Side-chain swaps in a minibinder against a Demequina AIG2-like domain

The target was the gamma-glutamylcyclotransferase AIG2-like domain-containing protein from Demequina.

Target sequence: MHNLLVTAPLTPPPLDGGLDLPYLVYGTLREGGSNAHLVTRHGGRWTGSLILDGFAMVDAPAGYPYVLPRDGAAVRAEVVMPPADARAQVSLRRDLDLLEGFTLGGAANNYERVPLTFVDPRDGADRWGWLYVAGAGALIDGLPAIESGDWFARP

Starting binder: MSDDDDDERRRRRRRRILYQRFILLIVEFKWWLKKNGFSDDEIRRLVRAFKRILERIAEGFGYSFDLDDR

Backbone model:
Amino acid sequence: MHNLLVTAPLTPPPLDGGLDLPYLVYGTLREGGSNAHLVTRHGGRWTGSLILDGFAMVDAPAGYPYVLPRDGAAVRAEVVMPPADARAQVSLRRDLDLLEGFTLGGAANNYERVPLTFVDPRDGADRWGWLYVAGAGALIDGLPAIESGDWFARP
Amino acid sequence: MSDDDDDERRRRRRRRILYQRFILLIVEFKWWLKKNGFSDDEIRRLVRAFKRILERIAEGFGYSFDLDDR
């Protein structure tokens, strides 16, 4: 039996840490997306795409998606690896949290940054990463579904 | 010799899945509270109580979760 897979640590990263962990991006932060410059500005890189099972995608009037938990649904995402430099990691986190309207402890954030394990498409390893999901401030009731689960394949 | 390594790996996977589900439940509870007109202060207070309930559920499965900053 050959096992090259790495199991993610038992404890998820703290919300104010894990600065070296990847982000799973599904919308405007994807390669070629309207906010992709925020990734490259700090030396982040897209390292592969994957399907996130258990999430549905909806379309906001302002022209960006939210994802939300939904059994049986799936969304296409890409892995953003942060830079190796620790100060650049902080700058990336700050810019992404600002873009997404996430404040630690916020009651009605636009997005919530949550930890999630995923199977890394580079090597099949099980890793922790960060996902921005719809927060209470998104007011997602009634927003139209993006049935493909792929922001770049929406009608 | 038993399959202790496989059992432990399976237990660790279940723990991580449960933790992730609880994080998402906290997010969903905030949605519900906001939709139903609760103030930011009320949301923070009720979410804190909900986290304690989730931690007690986890203890029933033998897991020690810390959800205070989630």

All structures here were predicted, and every verdict on binding came from computation on those models rather than from measurement.

The way I see it, the first design, R16Q with Q20A, was a large loss for predicted binding. Binder R16 had formed a salt bridge with target D126, while binder Q20 had hydrogen-bonded to target T117 and lain against L116 and W128. Alanine cannot make those side-chain hydrogen bonds, and the variant could not be placed reliably. The starting binder remained the parent.

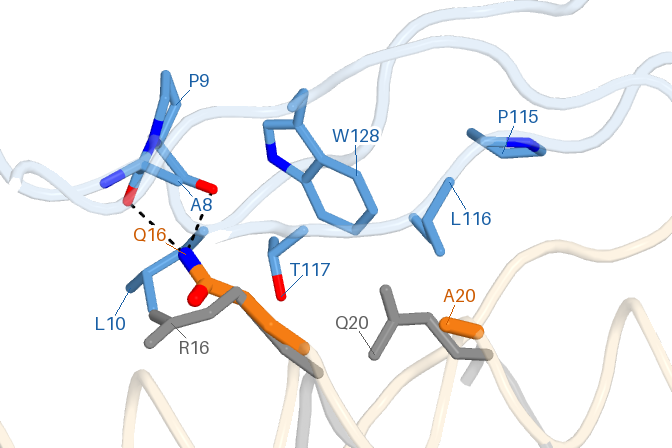
R16Q and Q20A near target L116, T117 and W128, with old side chains gray, new ones orange and target residues blue. Each close-up shows one of several predicted models, with close polar atoms joined by dashes; the text follows the consensus of the predictions, so the two can differ.

When K35Y and R70F were introduced, predicted binding weakened. Binder position 35 traded its salt bridge with target D141 for contact with L139 and a hydrogen bond to the I140 backbone. Binder position 70 gave up a hydrogen bond to the target P13 backbone and picked up V114. The added nonpolar contact apparently did not repay the lost interactions.

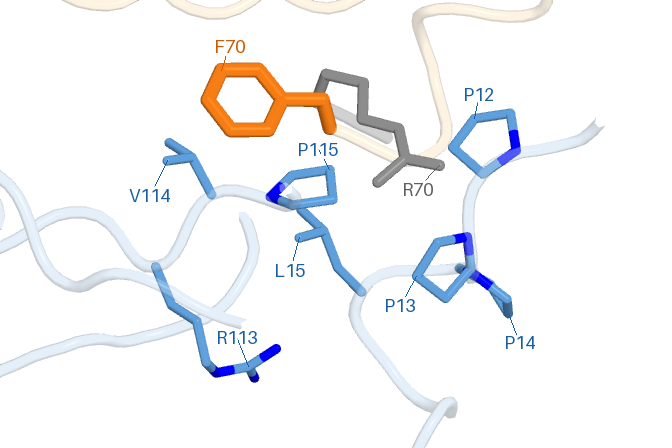
R70F near target P13, L15 and V114.

Carrying R21W and K30I, the binder was predicted to be much weaker than the parent. Binder R21 had only grazed target D71, but K30 had bonded to the target G106 backbone and paired with E112. Isoleucine can do neither, which made it my suspect, though the model was too uncertain to show new contacts.

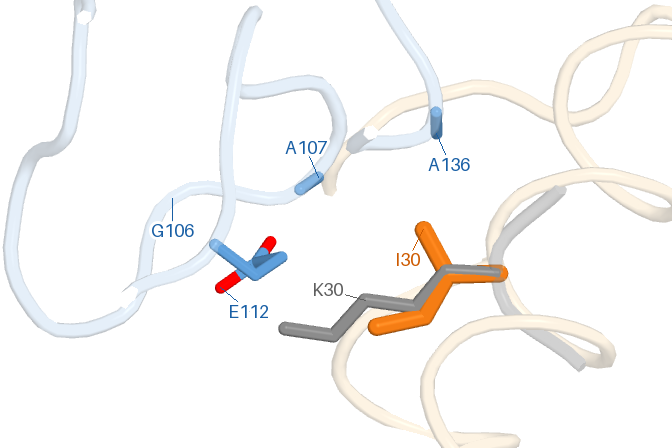
K30I, laid onto the parent's pose, near target G106 and E112.

I read V27H with D40L as a large loss in modelled binding. In the parent, binder V27 sat against target E112 and V133, and D40, on the second helix, rested on target A107. Both replacements were bulkier and may have crowded their sites, but no dependable complex emerged.

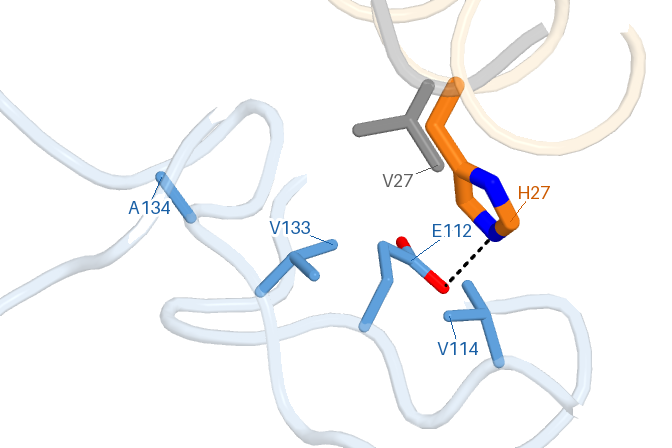
V27H near target E112, V114 and V133.

With R12F and R70W in place, predicted binding was essentially unchanged. Binder F12 touched target L10 just as the arginine had. Binder W70 lost the hydrogen bond to target P13 but lay against L15 and P115. Small gains and losses elsewhere may have balanced out, and the parent stayed.

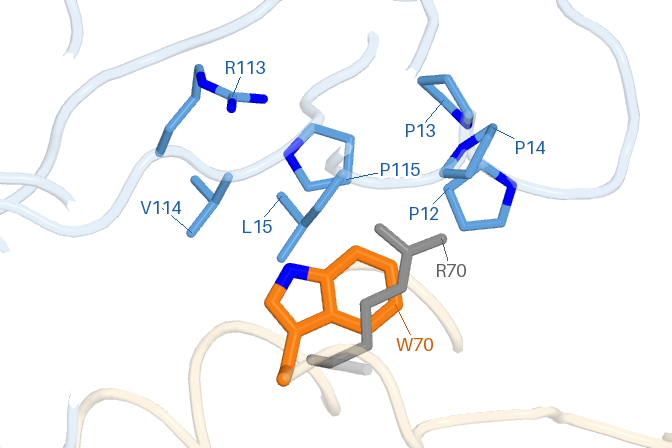
R70W near target P13, L15 and P115.

Bearing R12Q and R44Q, the binder was expected to bind much as the parent did. Binder Q12 still touched target L10, and Q44 kept both the hydrogen bond to the target G105 backbone and the contact with A107. Neither site seemed to need a positive charge.

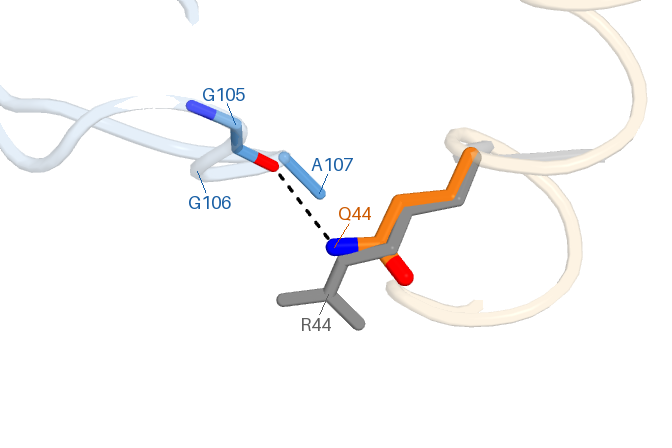
R44Q near target G105, G106 and A107.

To my eye, K34E with D40L was a large predicted loss. Binder K34 had leaned on target A108 and A136, and glutamate both shortened that side chain and reversed its charge. No reliable binding mode was found. D40L, beside target A107, had now featured in two such designs, though never alone.

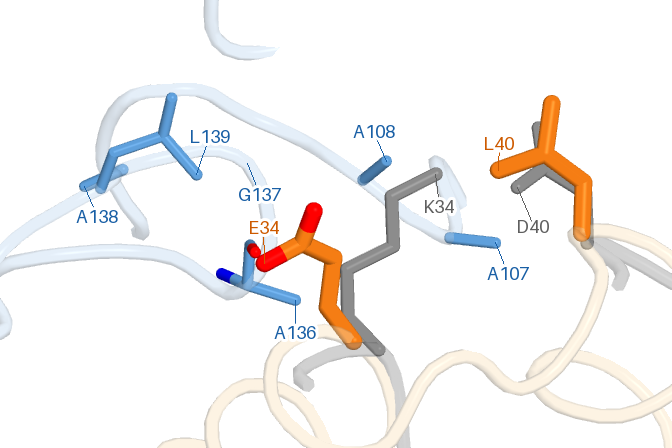
K34E and D40L near target A107, A108 and A136.

When Y19F and I23V went into the parent, predicted binding improved. Binder Y19 had touched only target P12, whereas F19 nestled among P12, L15, P115 and W128. The smaller binder V23 kept target V114 and added P115. Shedding a hydroxyl and a methyl group plausibly let the helix settle into this nonpolar patch, even as binder R12 and R15 lost their hold on target L10. The credit belonged to the pair, and this design became the parent.

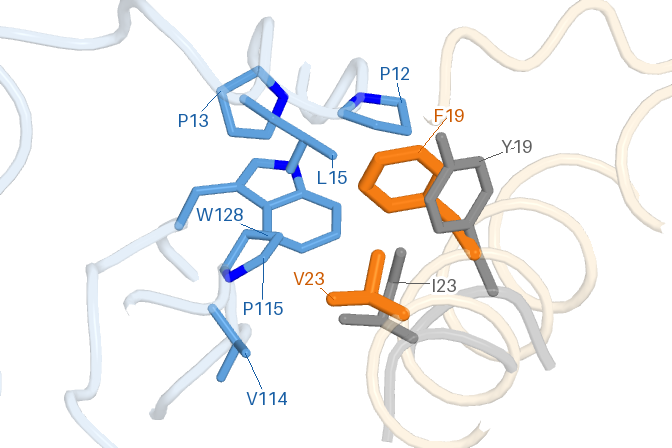
Y19F and I23V near target P12, L15, V114, P115 and W128.

Carrying L24F and R44V, the binder was modelled as weaker than its new parent. Binder L24 had touched target P69, and the phenylalanine also reached F55, V114 and V133. Binder position 44 merely brushed target G105 and A107 with either side chain. Binder V27, however, lost target V133, so the ring may have displaced its neighbour. More contact did not mean a better fit.

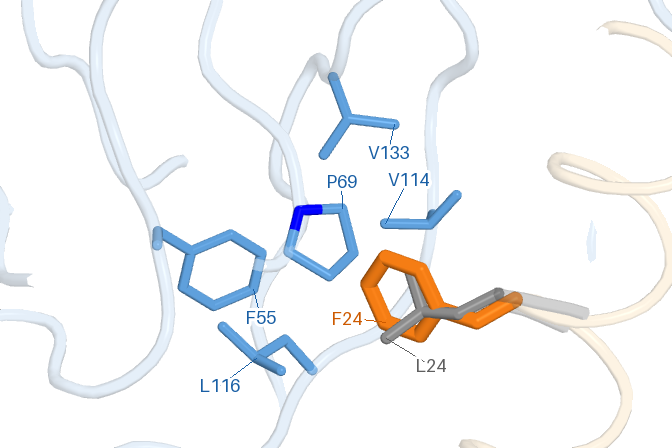
L24F near target F55, P69, V114 and V133.

As I see it, V27E with K30R was a large loss for computed binding. The parent's V27 and K30 both met target E112, so a glutamate at 27 would have put like charges together. Arginine kept the charge at 30 but changed its reach and shape. With no trustworthy placement, these explanations remained inferences.

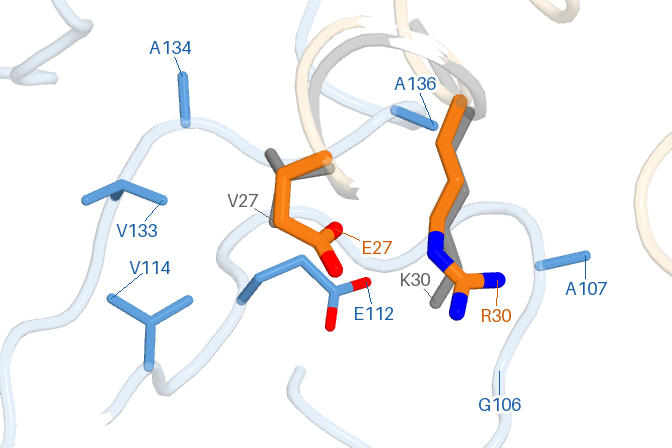
V27E and K30R near target G106, E112 and V133.

Once V27L and K34F were introduced, predicted binding fell sharply, and again no convincing complex formed. Leucine preserved the nonpolar character of binder V27, so its size may have mattered against target E112 and V133. Equally, a rigid ring may not have fitted where the flexible binder K34 lay over target A108 and A136.

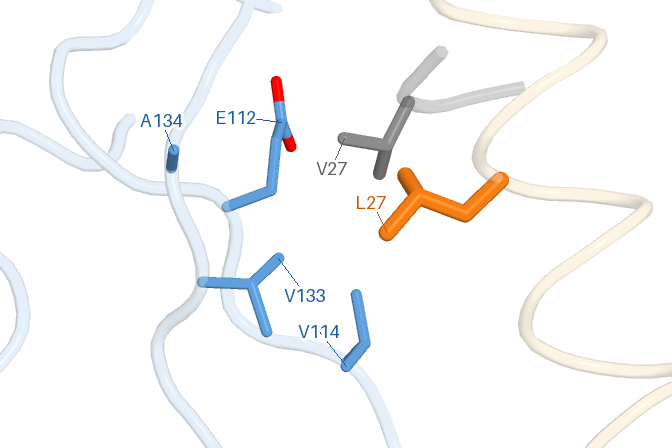
V27L near target E112, V114 and V133.

With D40G and D68E, the binder was predicted to be far weaker than the parent. Binder G40 scarcely reached target A107, and E68 lost the aspartate's faint contact with target L15. Farther off, binder R16 and Q20 left target W128, and V23 left P115, while contacts with target L10 returned. Glycine may have loosened the second helix, but the local changes did not explain so large a drop.

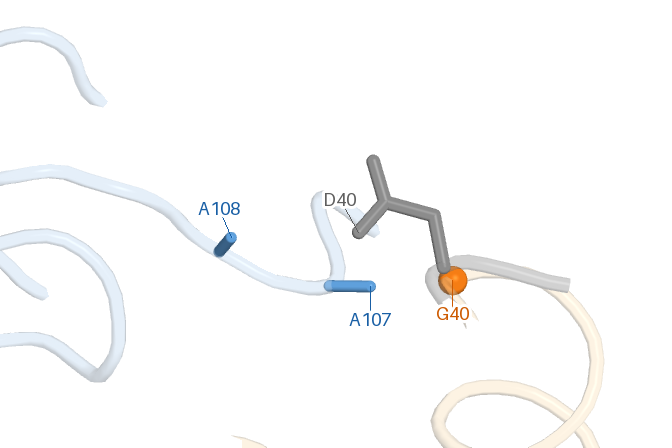
D40G near target A107 and A108.

I count L24V with D69Y as a large predicted loss. Binder L24 had reached target P69, which a shorter valine might miss. Binder D69 had touched target L15 and sat near the like-charged E112. Removing that charge might have seemed helpful, yet the variant had no well-defined position on the target, and I could not separate the two swaps.

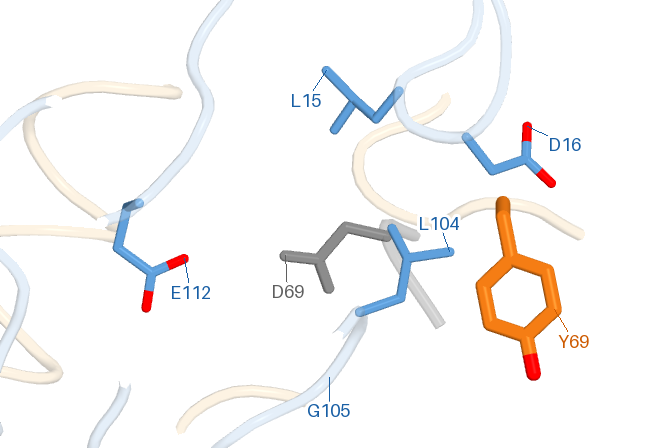
D69Y, laid onto the parent's pose, near target L15, D16 and E112.

When R16Q and R70A were made, modelled binding stayed about the same. Binder Q16 let go of target L10 but kept T117 and W128, and position 70 was peripheral before and after. This pointed toward Q20A as the trouble in the first design, with the caveat that R16 in the present parent already lacked its salt bridge to target D126.

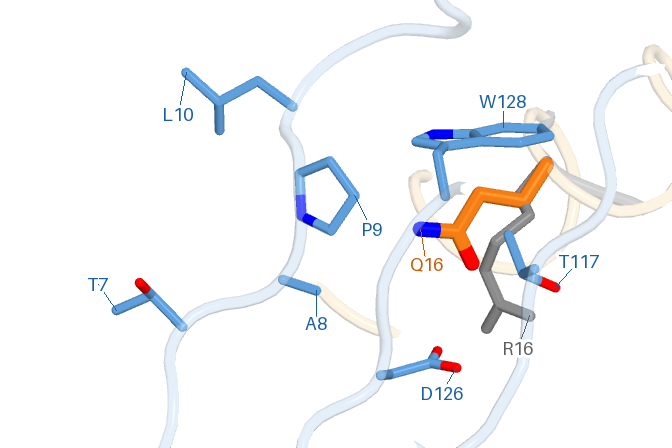
R16Q near target L10, T117, D126 and W128.

Carrying W31H and R70H, the binder was expected to be weaker than the parent. Binder H31 kept the hydrogen bond to the target A134 backbone and added one to G135, but no longer reached L68 and P69. Binder H70 gained target L15 and P115, while F19 and V23 both lost P115. I suspect the extra hydrogen bond could not replace the tryptophan's broad nonpolar face.

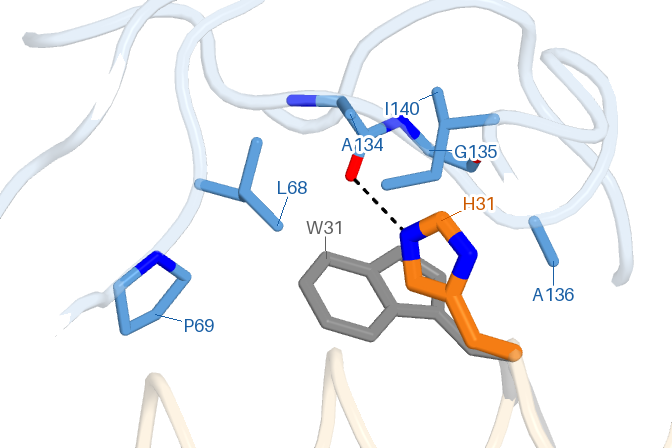
W31H near target L68, P69, A134 and G135.

The way I read it, R15L with R16A was a gain for predicted binding. Binder R15 had only skimmed target L10, T11 and P12, and the leucine made no lasting contact. Binder A16 gave up target L10 and T117 but stayed against W128. Elsewhere, binder L24 gained target V114 and W31 lost I140. The contacts did not readily explain the gain; perhaps two helix-friendly neutral residues eased repulsion in this arginine-rich stretch. This design became the parent.

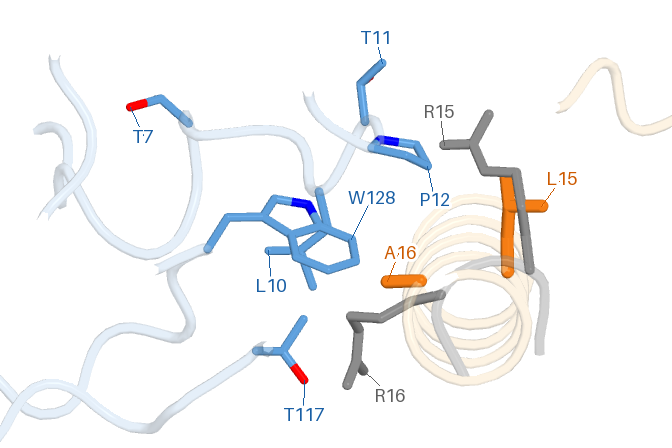
R16A and R15L near target L10, P12, T117 and W128.

When W32F and F65I were introduced, predicted binding hardly moved. Neither binder position held a steady contact with the target before or after, and both swaps kept a hydrophobic side chain, so the parent was retained.

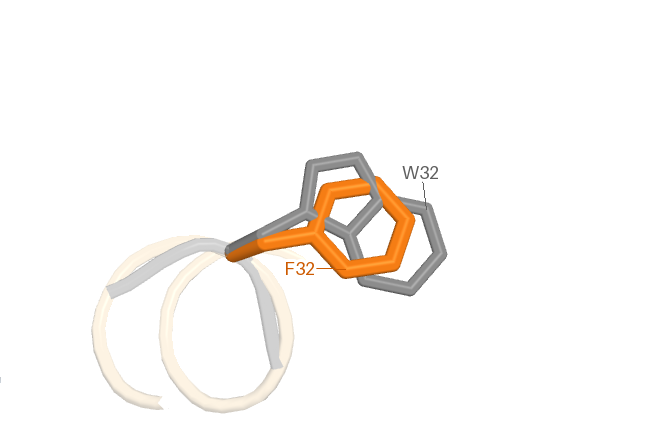
W32F, with no target residue close enough to be drawn.

With V23S and I43L, the binder was modelled as much weaker than the parent. Binder L43 still rested on target A107. Binder S23 kept target V114 and P115 but lost L15, while F19 came away from target P12 and L15, and A16 from W128. A polar hydroxyl probably unsettled this nonpolar cluster, and new contacts near target L10 and T11 did not compensate, though I43L could have contributed.

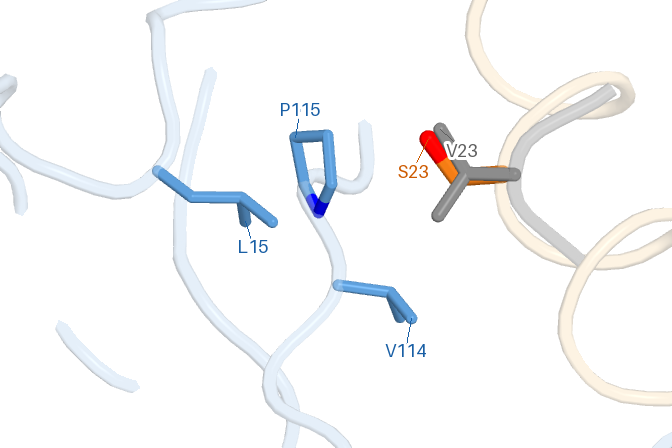
V23S near target L15, V114 and P115.

To my mind, D3R with E28Q was a non-event for predicted binding. Binder position 3 had no lasting contact with the target in either form, and position 28 just grazed target P69 as glutamate or glutamine. Charge at these outlying sites seemed to matter little.

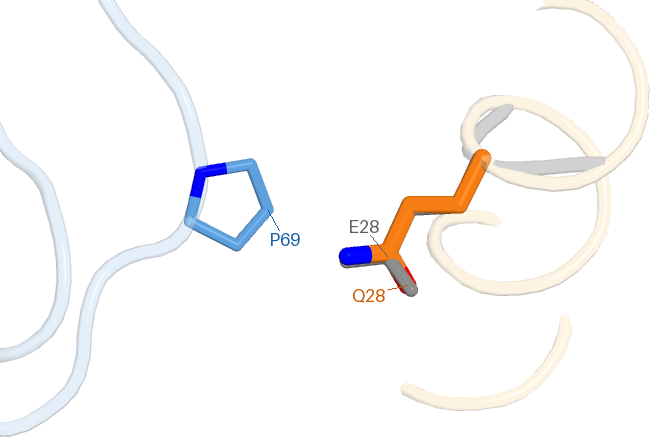
E28Q near target P69.

The best design overall therefore carried R15L, R16A, Y19F and I23V. It was predicted to bind far better than the starting binder, with a confidently modelled interface.

Final binder: MSDDDDDERRRRRRLAILFQRFVLLIVEFKWWLKKNGFSDDEIRRLVRAFKRILERIAEGFGYSFDLDDR

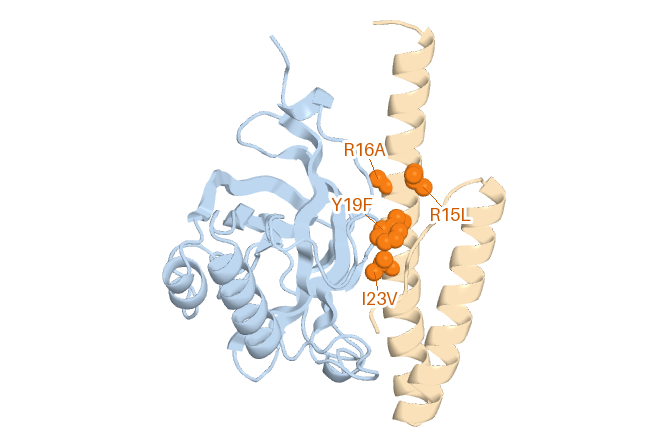
The whole final complex, with the target pale blue, the binder pale orange and the side chains that differ from the start as orange spheres.

For this target, the predictions favored one helix presenting well-fitted nonpolar side chains: phenylalanine at binder 19 against target P12, L15, P115 and W128, valine at 23 against L15, V114 and P115, leucine at 24 against P69 and V114, valine at 27 against E112 and V133, and tryptophan at 31 spanning L68, P69 and A134 to A136. Polar groups flanked them, with binder Q20 hydrogen-bonding to target T117, K30 bonding to G106 and E112, and R13 and K35 pairing with D126 and D141. Binder K34, D40 and I43 rested on target A107, A108 and A136, and were best left alone. Binder 15 and 16 did well with leucine and alanine, while 3, 12, 28, 32, 65 and 70 tolerated change.

The predictions argued against a polar residue at binder 23, a larger or smaller one at 24, anything bulkier at 27, a smaller ring at 31, and giving up the polar interactions at 20, 30 and 35. Because every swap came with a partner, these are leanings rather than isolated effects.